The target is a GTP-binding protein from a Thermoproteota archaeon.

Target sequence: MRMRQIKLYVAGPHRAGKTTLIHYLDPDAVSIDYEGPKSTTTVAFDYGLVYWIPKKKELLPMSKYNKKKEKYSRQEVWKVVLIGTPGQERFAPVRESLVRGCSAVVYVVDSADFDERAINIFTEIGNYFEEGTPLVVLANKQDLKGALTGREVVSRLGTEAPVFETIATKGKNIKEAILALLEMVRRKMQ

Starting binder sequence: NEDEELFDKLMYQIINYFEVLAMLMEWLAERGGLPESLIKEFNSLKERYDYIAKTRDLELAKKLHKDVKELVDKVIDQMREVENQ

Computed backbone of the complex, before any changes:
Amino acid sequence: MRMRQIKLYVAGPHRAGKTTLIHYLDPDAVSIDYEGPKSTTTVAFDYGLVYWIPKKKELLPMSKYNKKKEKYSRQEVWKVVLIGTPGQERFAPVRESLVRGCSAVVYVVDSADFDERAINIFTEIGNYFEEGTPLVVLANKQDLKGALTGREVVSRLGTEAPVFETIATKGKNIKEAILALLEMVRRKMQ
Amino acid sequence: NEDEELFDKLMYQIINYFEVLAMLMEWLAERGGLPESLIKEFNSLKERYDYIAKTRDLELAKKLHKDVKELVDKVIDQMREVENQ
């Protein structure tokens, strides 16, 4: 029987910390940063994978999971794929295909550089997912001067989604936010 | 040791690139834009992966890692061509 899998769509404005978040969770995640000849065509793509053991509340990259694999042979274990893509309009059909099968959203914003771009992207991603799709907001870069609080971020986004104040470069509240989102997904699937 | 850890890392990343490639190539196939040459290249890379996984040759893993990334770029370029039509 195949291990159950969850795909998380990691979204947010350019430079909000999506790549940093994914690489914090999976140090060996792959990242593609392709810029076309016209510089107006940019593809930023991140793909990471961690193993989730719900009863242990553990998120492990492959190297750590493999070292403990026998320990978990009788445990419920999930593969958690993290996919980050750019939000550019011209790549909407590509983005739609890549988010197909995603069960939840991790929405990352730069709390110290929050503007209309974050709101517009948030509205756009709402079109890809059914109402009630689990979502958390990461009010990232809390270490920077002038960072908005998590409450201010979700107020400006117009959402009731749970919010976590994060510092992705230091791993602050990252695993906590992802575990919370994963429990929301697990409950919905039961 | 460091060489064995690097090998494992490279092979893991190659598998993740294969997952990305499979998703992007599916998008192209649904739209009739997936050239046979890209399919052949993808299958060739997967055969090379199987060989390298058995031999554990680090230098071949480095080469394959580079070649897989290049195929990702080719597939992205093809996606742009399809969108511009």

Every structure described here, and every gain, loss or tie in binding, is a computed estimate rather than a measurement.

Does mutating the binder's valine 20 to isoleucine and glutamate 26 to serine reduce binding compared with the reference (the best design so far, here the starting one)?

Result: No, predicted binding holds. In helix 1, the larger Ile20 keeps valine's contacts with target Ile32 and Tyr47 and adds Phe45. Ser26 gives up a salt bridge to target Arg100, and a few contacts elsewhere disappear. Gains and losses may cancel, or each may matter little. The reference stays.

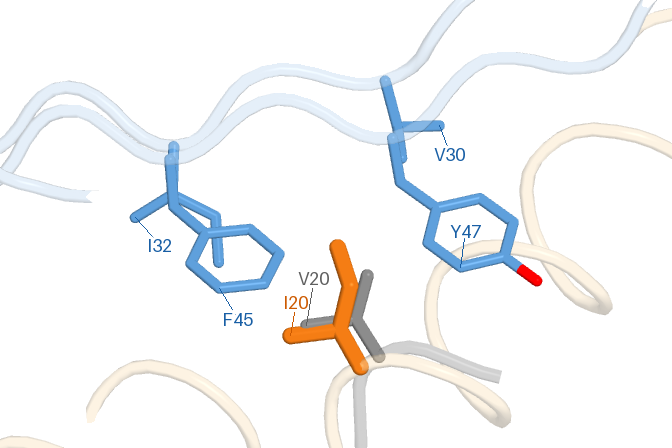
Valine 20 to isoleucine, with the old side chain gray, the new one orange, and target Val30, Ile32, Phe45 and Tyr47 blue. Throughout, dashed lines are the polar contacts of just the one model drawn; the description keeps to bonds found in a majority of the models.

If we change asparagine 16 to glutamine and methionine 23 to phenylalanine, does the binder hold on any differently?

Result: Not really; the predicted hold is about the same. Gln16 lies against target Val30 and Tyr47, as asparagine did. Phe23 leaves target Tyr47, keeps Leu98 and reaches a largely hydrophobic patch including Phe45, Phe91 and Val94. The binder shifts, apparently trading one fit for an equivalent one. Neither mutation is kept.

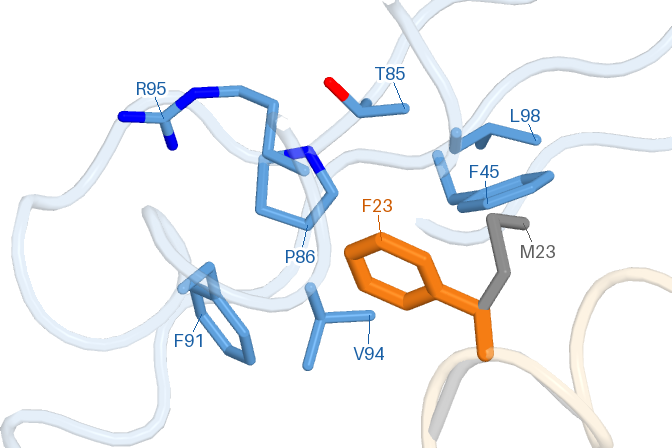
Methionine 23 to phenylalanine near target Phe45, Phe91, Val94 and Leu98, with the old binder laid onto the new pose.

What do asparagine 1 to serine and glutamate 19 to glycine do to affinity?

Result: They raise predicted affinity greatly. Position 1, at the binder's tip, has no lasting target contact either way. Glu19 in helix 1 rested against target Tyr47, which glycine hardly reaches. Meanwhile binder Lys9 gains a salt bridge to target Asp28, and binder Tyr12 moves its hydrogen bond from target Asp26 to Asn66. Removing a charged side chain beside the aromatic ring may let the helix settle better, though neither mutation is tested alone. This mutant becomes the reference.

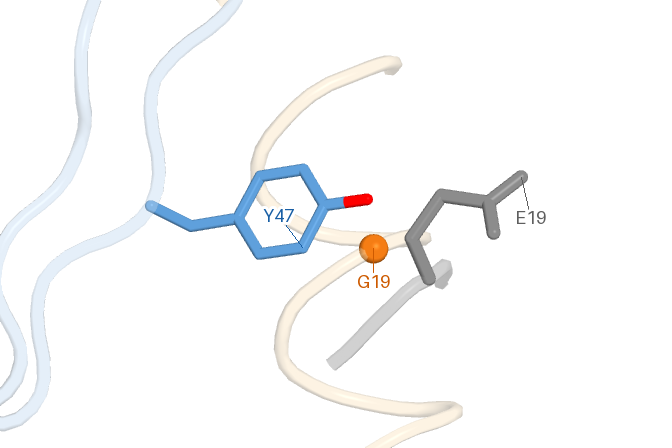
Glutamate 19 to glycine beside target Tyr47.

Is the mutant with asparagine 16 to threonine and glutamate 26 to aspartate a stronger or weaker binder than the reference?

Result: A much weaker one, by prediction. In the reference, Asn16 hydrogen-bonds to target Asp26 and the backbone of Asp28, while Glu26 has no stable partner. The mutant cannot be placed on the target with confidence, so its contacts are unknown. Short, branched threonine may be unable to replace asparagine's bonds, but Asp26 in the binder could also contribute. Both mutations are dropped.

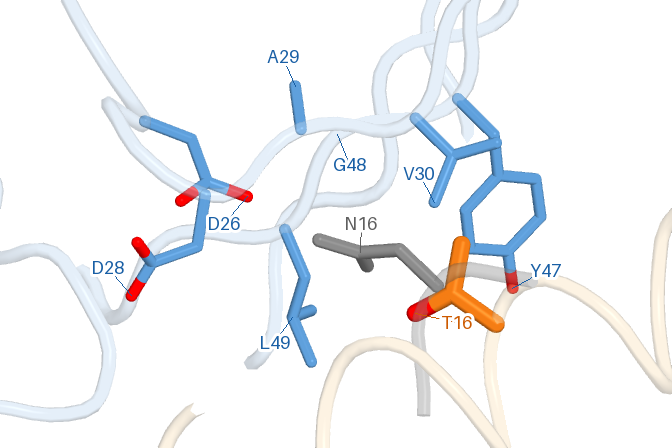
Asparagine 16 to threonine, with target Asp26, Asp28, Val30 and Tyr47.

Does changing lysine 9 to proline and isoleucine 76 to leucine reduce binding?

Result: No, computed binding is about level. Pro9 loses the salt bridge to target Asp28. In helix 3, Leu76 keeps target Ile32 and Tyr34 but lets go of Phe45. Neither lost contact seems essential here, although proline generally strains a helix. The reference is unchanged.

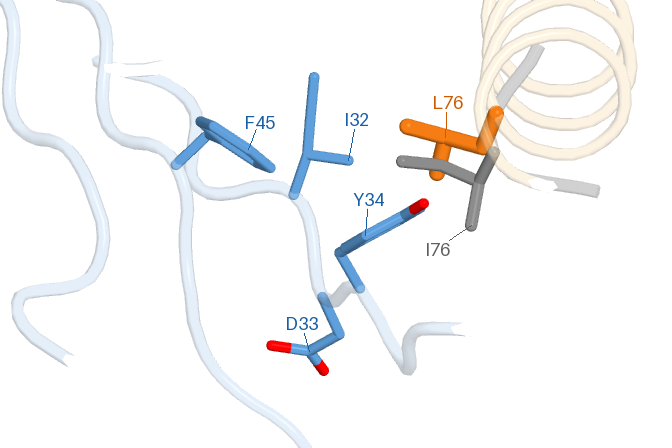
Isoleucine 76 to leucine near target Ile32, Tyr34 and Phe45.

If we swap in glycine 19 to aspartate and glutamate 83 to aspartate, does the binder's hold change?

Result: Yes, it is predicted to lose much of its hold. Asp19 hydrogen-bonds to target Tyr47, but the binder shifts and its Tyr12 loses target Ser63 and Asn66. Position 83, near the end of helix 3, only grazes the target with either side chain. Returning a carboxylate to position 19 plausibly costs more than the new bond repays. The mutant is set aside.

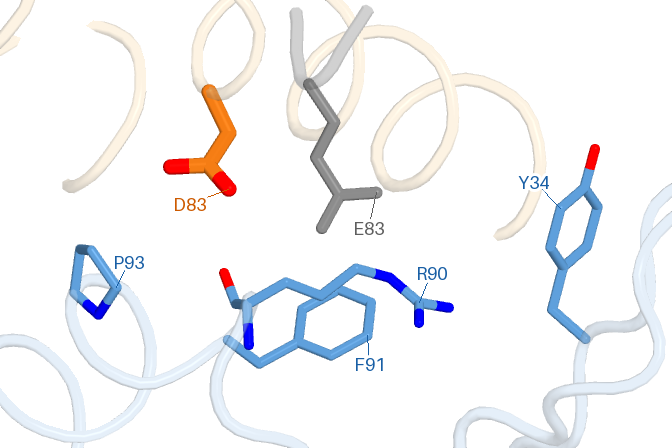
Glutamate 83 to aspartate near target Tyr34, Arg90, Phe91 and Pro93.

What do tyrosine 17 to tryptophan and arginine 31 to glutamine do to affinity?

Result: They leave predicted affinity essentially unchanged. Trp17 covers target Val30 and Ile32 just as tyrosine did, so the larger ring finds no new partner. Arg31 only brushed target Pro93 and Ser97, and Gln31 makes no lasting contact. The reference stands.

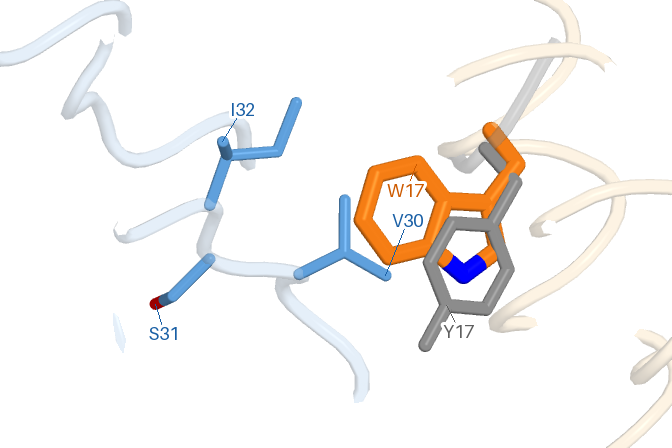
Tyrosine 17 to tryptophan beside target Val30, Ser31 and Ile32.

Which better describes the mutant with tyrosine 12 to asparagine and asparagine 16 to histidine: stronger than the reference, or weaker?

Result: Stronger, in the prediction. Asn12 gives up target Ser63 and Asn66, stays against Met62 and hydrogen-bonds to Asp28. His16 loses the bond to target Asp28's backbone but keeps the one to Asp26, and its ring adds Ala29, Gly48 and Leu49 to the contacts with Val30 and Tyr47. Histidine seems to suit a site that is both acidic and hydrophobic, and the smaller neighbor one turn away may give it room. The pair shares the credit and is carried into the new reference.

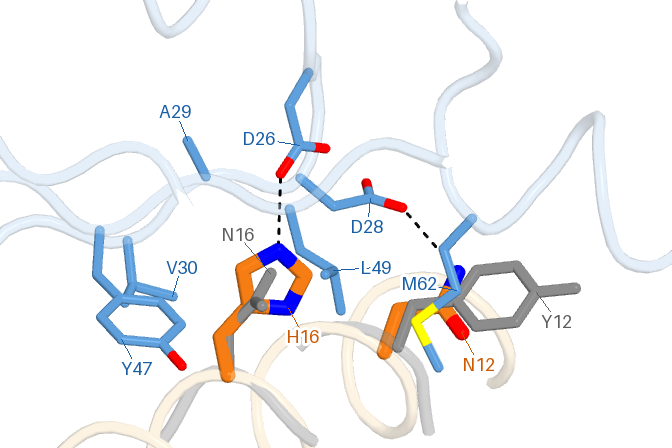
Tyrosine 12 to asparagine and asparagine 16 to histidine, with target Asp26, Asp28, Val30, Tyr47, Leu49 and Met62.

Does mutating isoleucine 15 to lysine and histidine 16 to tyrosine reduce binding?

Result: Yes, predicted binding falls sharply. Ile15 lay against target Met62, which charged Lys15 scarcely meets. Tyr16 keeps the hydrogen bond to target Asp26 and most of histidine's neighbors. Farther along the helix, binder Met23 loses target Phe45 and Ser97, and binder Arg31 loses a salt bridge to target Glu96. Lost hydrophobic contact or an oversized ring could be responsible. Neither mutation is retained.

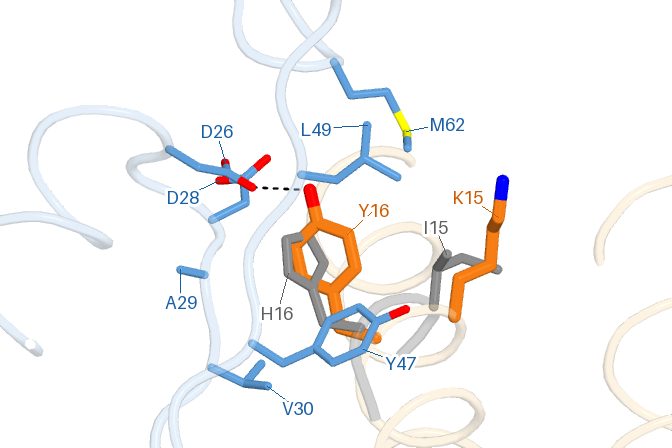
Isoleucine 15 to lysine and histidine 16 to tyrosine, with target Asp26, Asp28, Tyr47, Leu49 and Met62.

With aspartate 77 to glutamate and arginine 80 to alanine, does the binder hold on any differently?

Result: Not really; the modelled hold is much as before. Glu77 preserves aspartate's hydrogen bond to target Tyr34. Ala80 loses arginine's bond to that tyrosine but still touches target Phe91. One hydrogen bond from helix 3 to Tyr34 may be enough. The reference stays.

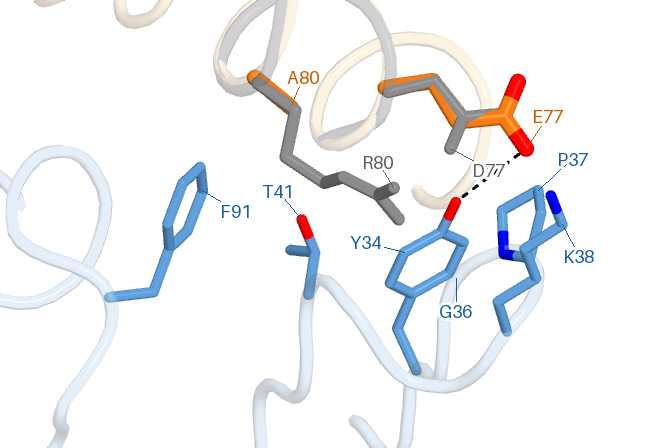
Aspartate 77 to glutamate and arginine 80 to alanine, with target Tyr34, Thr41 and Phe91.

What do isoleucine 15 to phenylalanine and glutamate 83 to aspartate do to affinity?

Result: Predicted affinity stays about where it was. Phe15 remains hydrophobic, keeping target Met62 and adding Leu49. Asp83 keeps target Pro93 and adds Phe91. Its tolerance here points to Asp19 as the likelier cause of the earlier loss, though the reference has since changed. The mutations are not adopted.

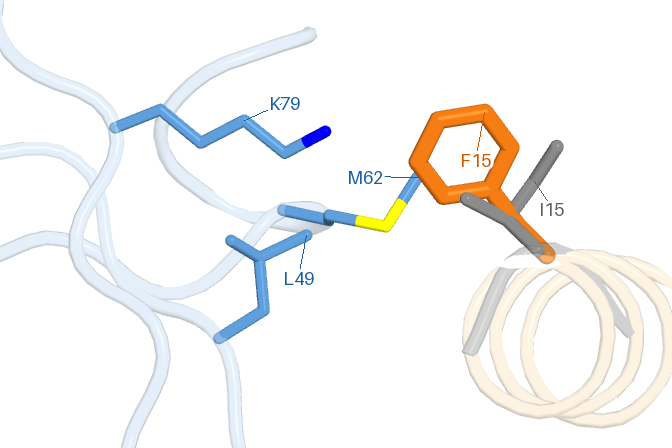
Isoleucine 15 to phenylalanine near target Leu49 and Met62.

Is the mutant with lysine 9 to histidine and isoleucine 76 to leucine the stronger binder or the weaker?

Result: The weaker by far, as computed. His9 abandons lysine's salt bridge to target Asp28 and hydrogen bond to the Pro27 backbone, lying against Leu49 and Met62 instead. Leu76 keeps target Tyr34 and exchanges Val43 for Ile32. Since Leu76 and loss of that salt bridge were tolerated earlier, the contacts do not fully explain the drop. Histidine itself may fit poorly, or this reference may depend more on the original residues. The mutant is discarded.

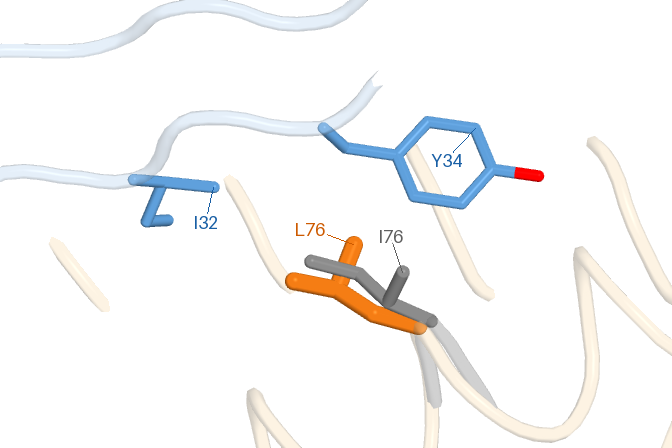
Isoleucine 76 to leucine near target Ile32 and Tyr34, with the old binder laid onto the new pose.

Does changing glutamate 26 to lysine and isoleucine 76 to valine reduce binding?

Result: Yes, the predicted loss is large. In this reference Glu26 forms a salt bridge with target Arg100, whereas Lys26 has no stable partner. The smaller Val76 keeps target Tyr34 but loses Val43, and the binder takes a different pose. Serine at 26 was tolerated earlier, so repulsion from Arg100 or thinner packing at 76 is likelier than the missing bridge alone. The reference remains.

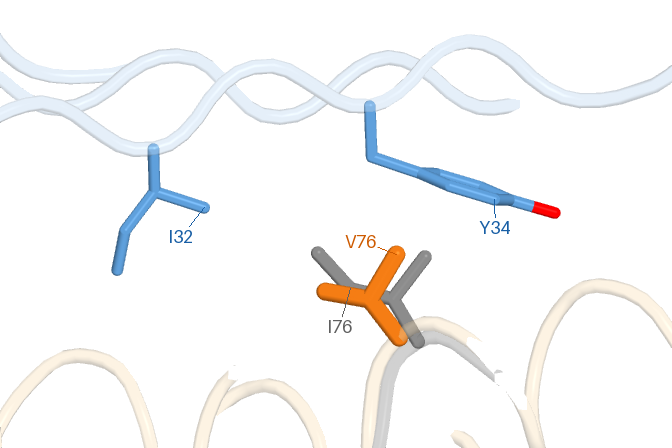
Isoleucine 76 to valine near target Ile32 and Tyr34, with the old binder laid onto the new pose.

If we swap in histidine 16 to methionine and glycine 19 to leucine, does the hold change?

Result: Yes, the binder is predicted to hold on less well. It sits in another pose, with Met16 against target Phe45, Asp46, Tyr47 and Leu98, and the hydrogen bond to target Asp26 gone. Leu19 meets target Val94 and Leu98, where glycine merely skimmed Tyr47. Losing a polar anchor while adding bulk may push helix 1 toward a more hydrophobic but poorer fit. Neither mutation is kept.

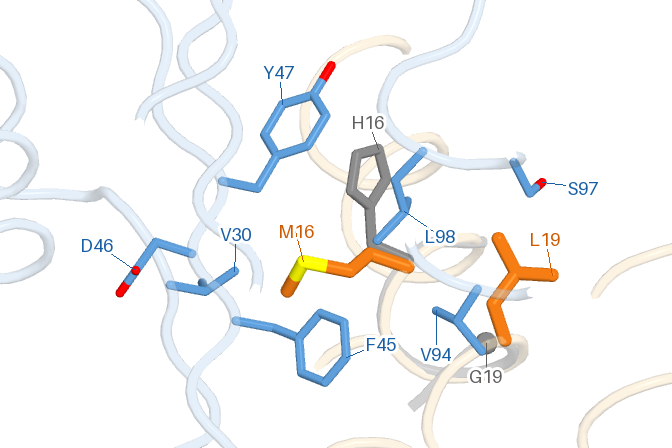
Histidine 16 to methionine and glycine 19 to leucine near target Phe45, Tyr47, Val94 and Leu98, with the old binder laid onto the new pose.

What do valine 20 to tyrosine and glutamate 83 to tyrosine do to affinity?

Result: They lower predicted affinity steeply. Tyr20 keeps target Ile32, Phe45 and Tyr47 and adds Leu98. Tyr83 keeps target Pro93, adds Ala92 and hydrogen-bonds to Glu89. However, binder Met23 loses target Phe45 and Ser97, and binder Ile76 loses target Val43. The large rings may crowd out their neighbors' packing. The reference is retained.

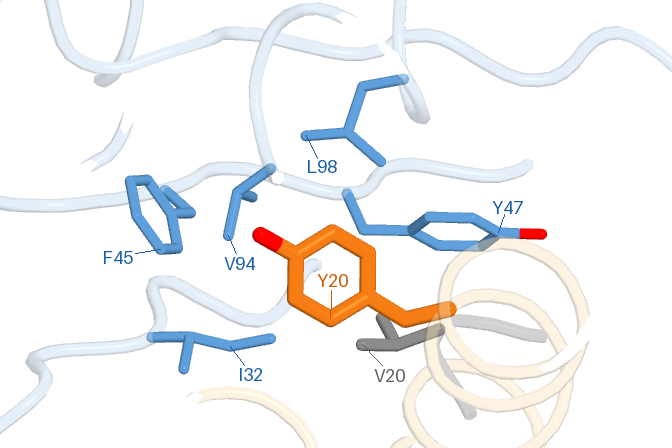
Valine 20 to tyrosine among target Ile32, Phe45, Tyr47, Val94 and Leu98.

The best design overall carries Ser1, Asn12, His16 and Gly19. It has a confidently modelled interface and is predicted to bind far better than the starting design.

Final binder sequence: SEDEELFDKLMNQIIHYFGVLAMLMEWLAERGGLPESLIKEFNSLKERYDYIAKTRDLELAKKLHKDVKELVDKVIDQMREVENQ

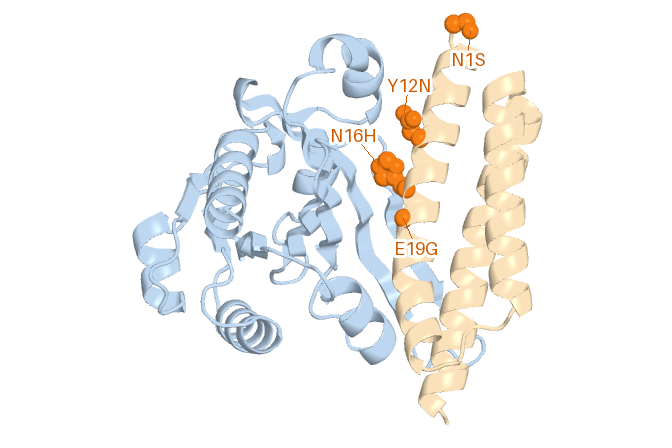
The final complex, with the target pale blue, the binder pale orange and the side chains that differ from the start as orange spheres.

The predictions favor a binder that meets this target with two helices. On helix 1, they favor compact polar residues at 12 and 16, best as asparagine and histidine bonding to target Asp28 and Asp26, with Lys9 nearby and glycine at 19. Hydrophobic contact comes from isoleucine or phenylalanine at 15 against target Met62, an aromatic ring at 17 over Val30 and Ile32, valine or isoleucine at 20 against Ile32, Phe45 and Tyr47, and methionine at 23 against Phe45 and Leu98.

At the helix's far end, binder Glu26 and Glu30 pair with target Arg100, while binder Trp27 and Arg31 engage target Glu96. On helix 3, the favored arrangement has Ile76 against target Tyr34 and Val43, an acid at 77 bonding to Tyr34, and Met79 against Phe91, Pro93 and Val94.

Because mutations come in pairs, the cautions are inferences. The predictions disfavor mutants with an acid or leucine at 19; threonine, tyrosine or methionine at 16; histidine at 9; lysine at 15 or 26; valine at 76; or tyrosines at 20 and 83. Added bulk and extra contacts appear to help only when the rest of the interface can stay in place.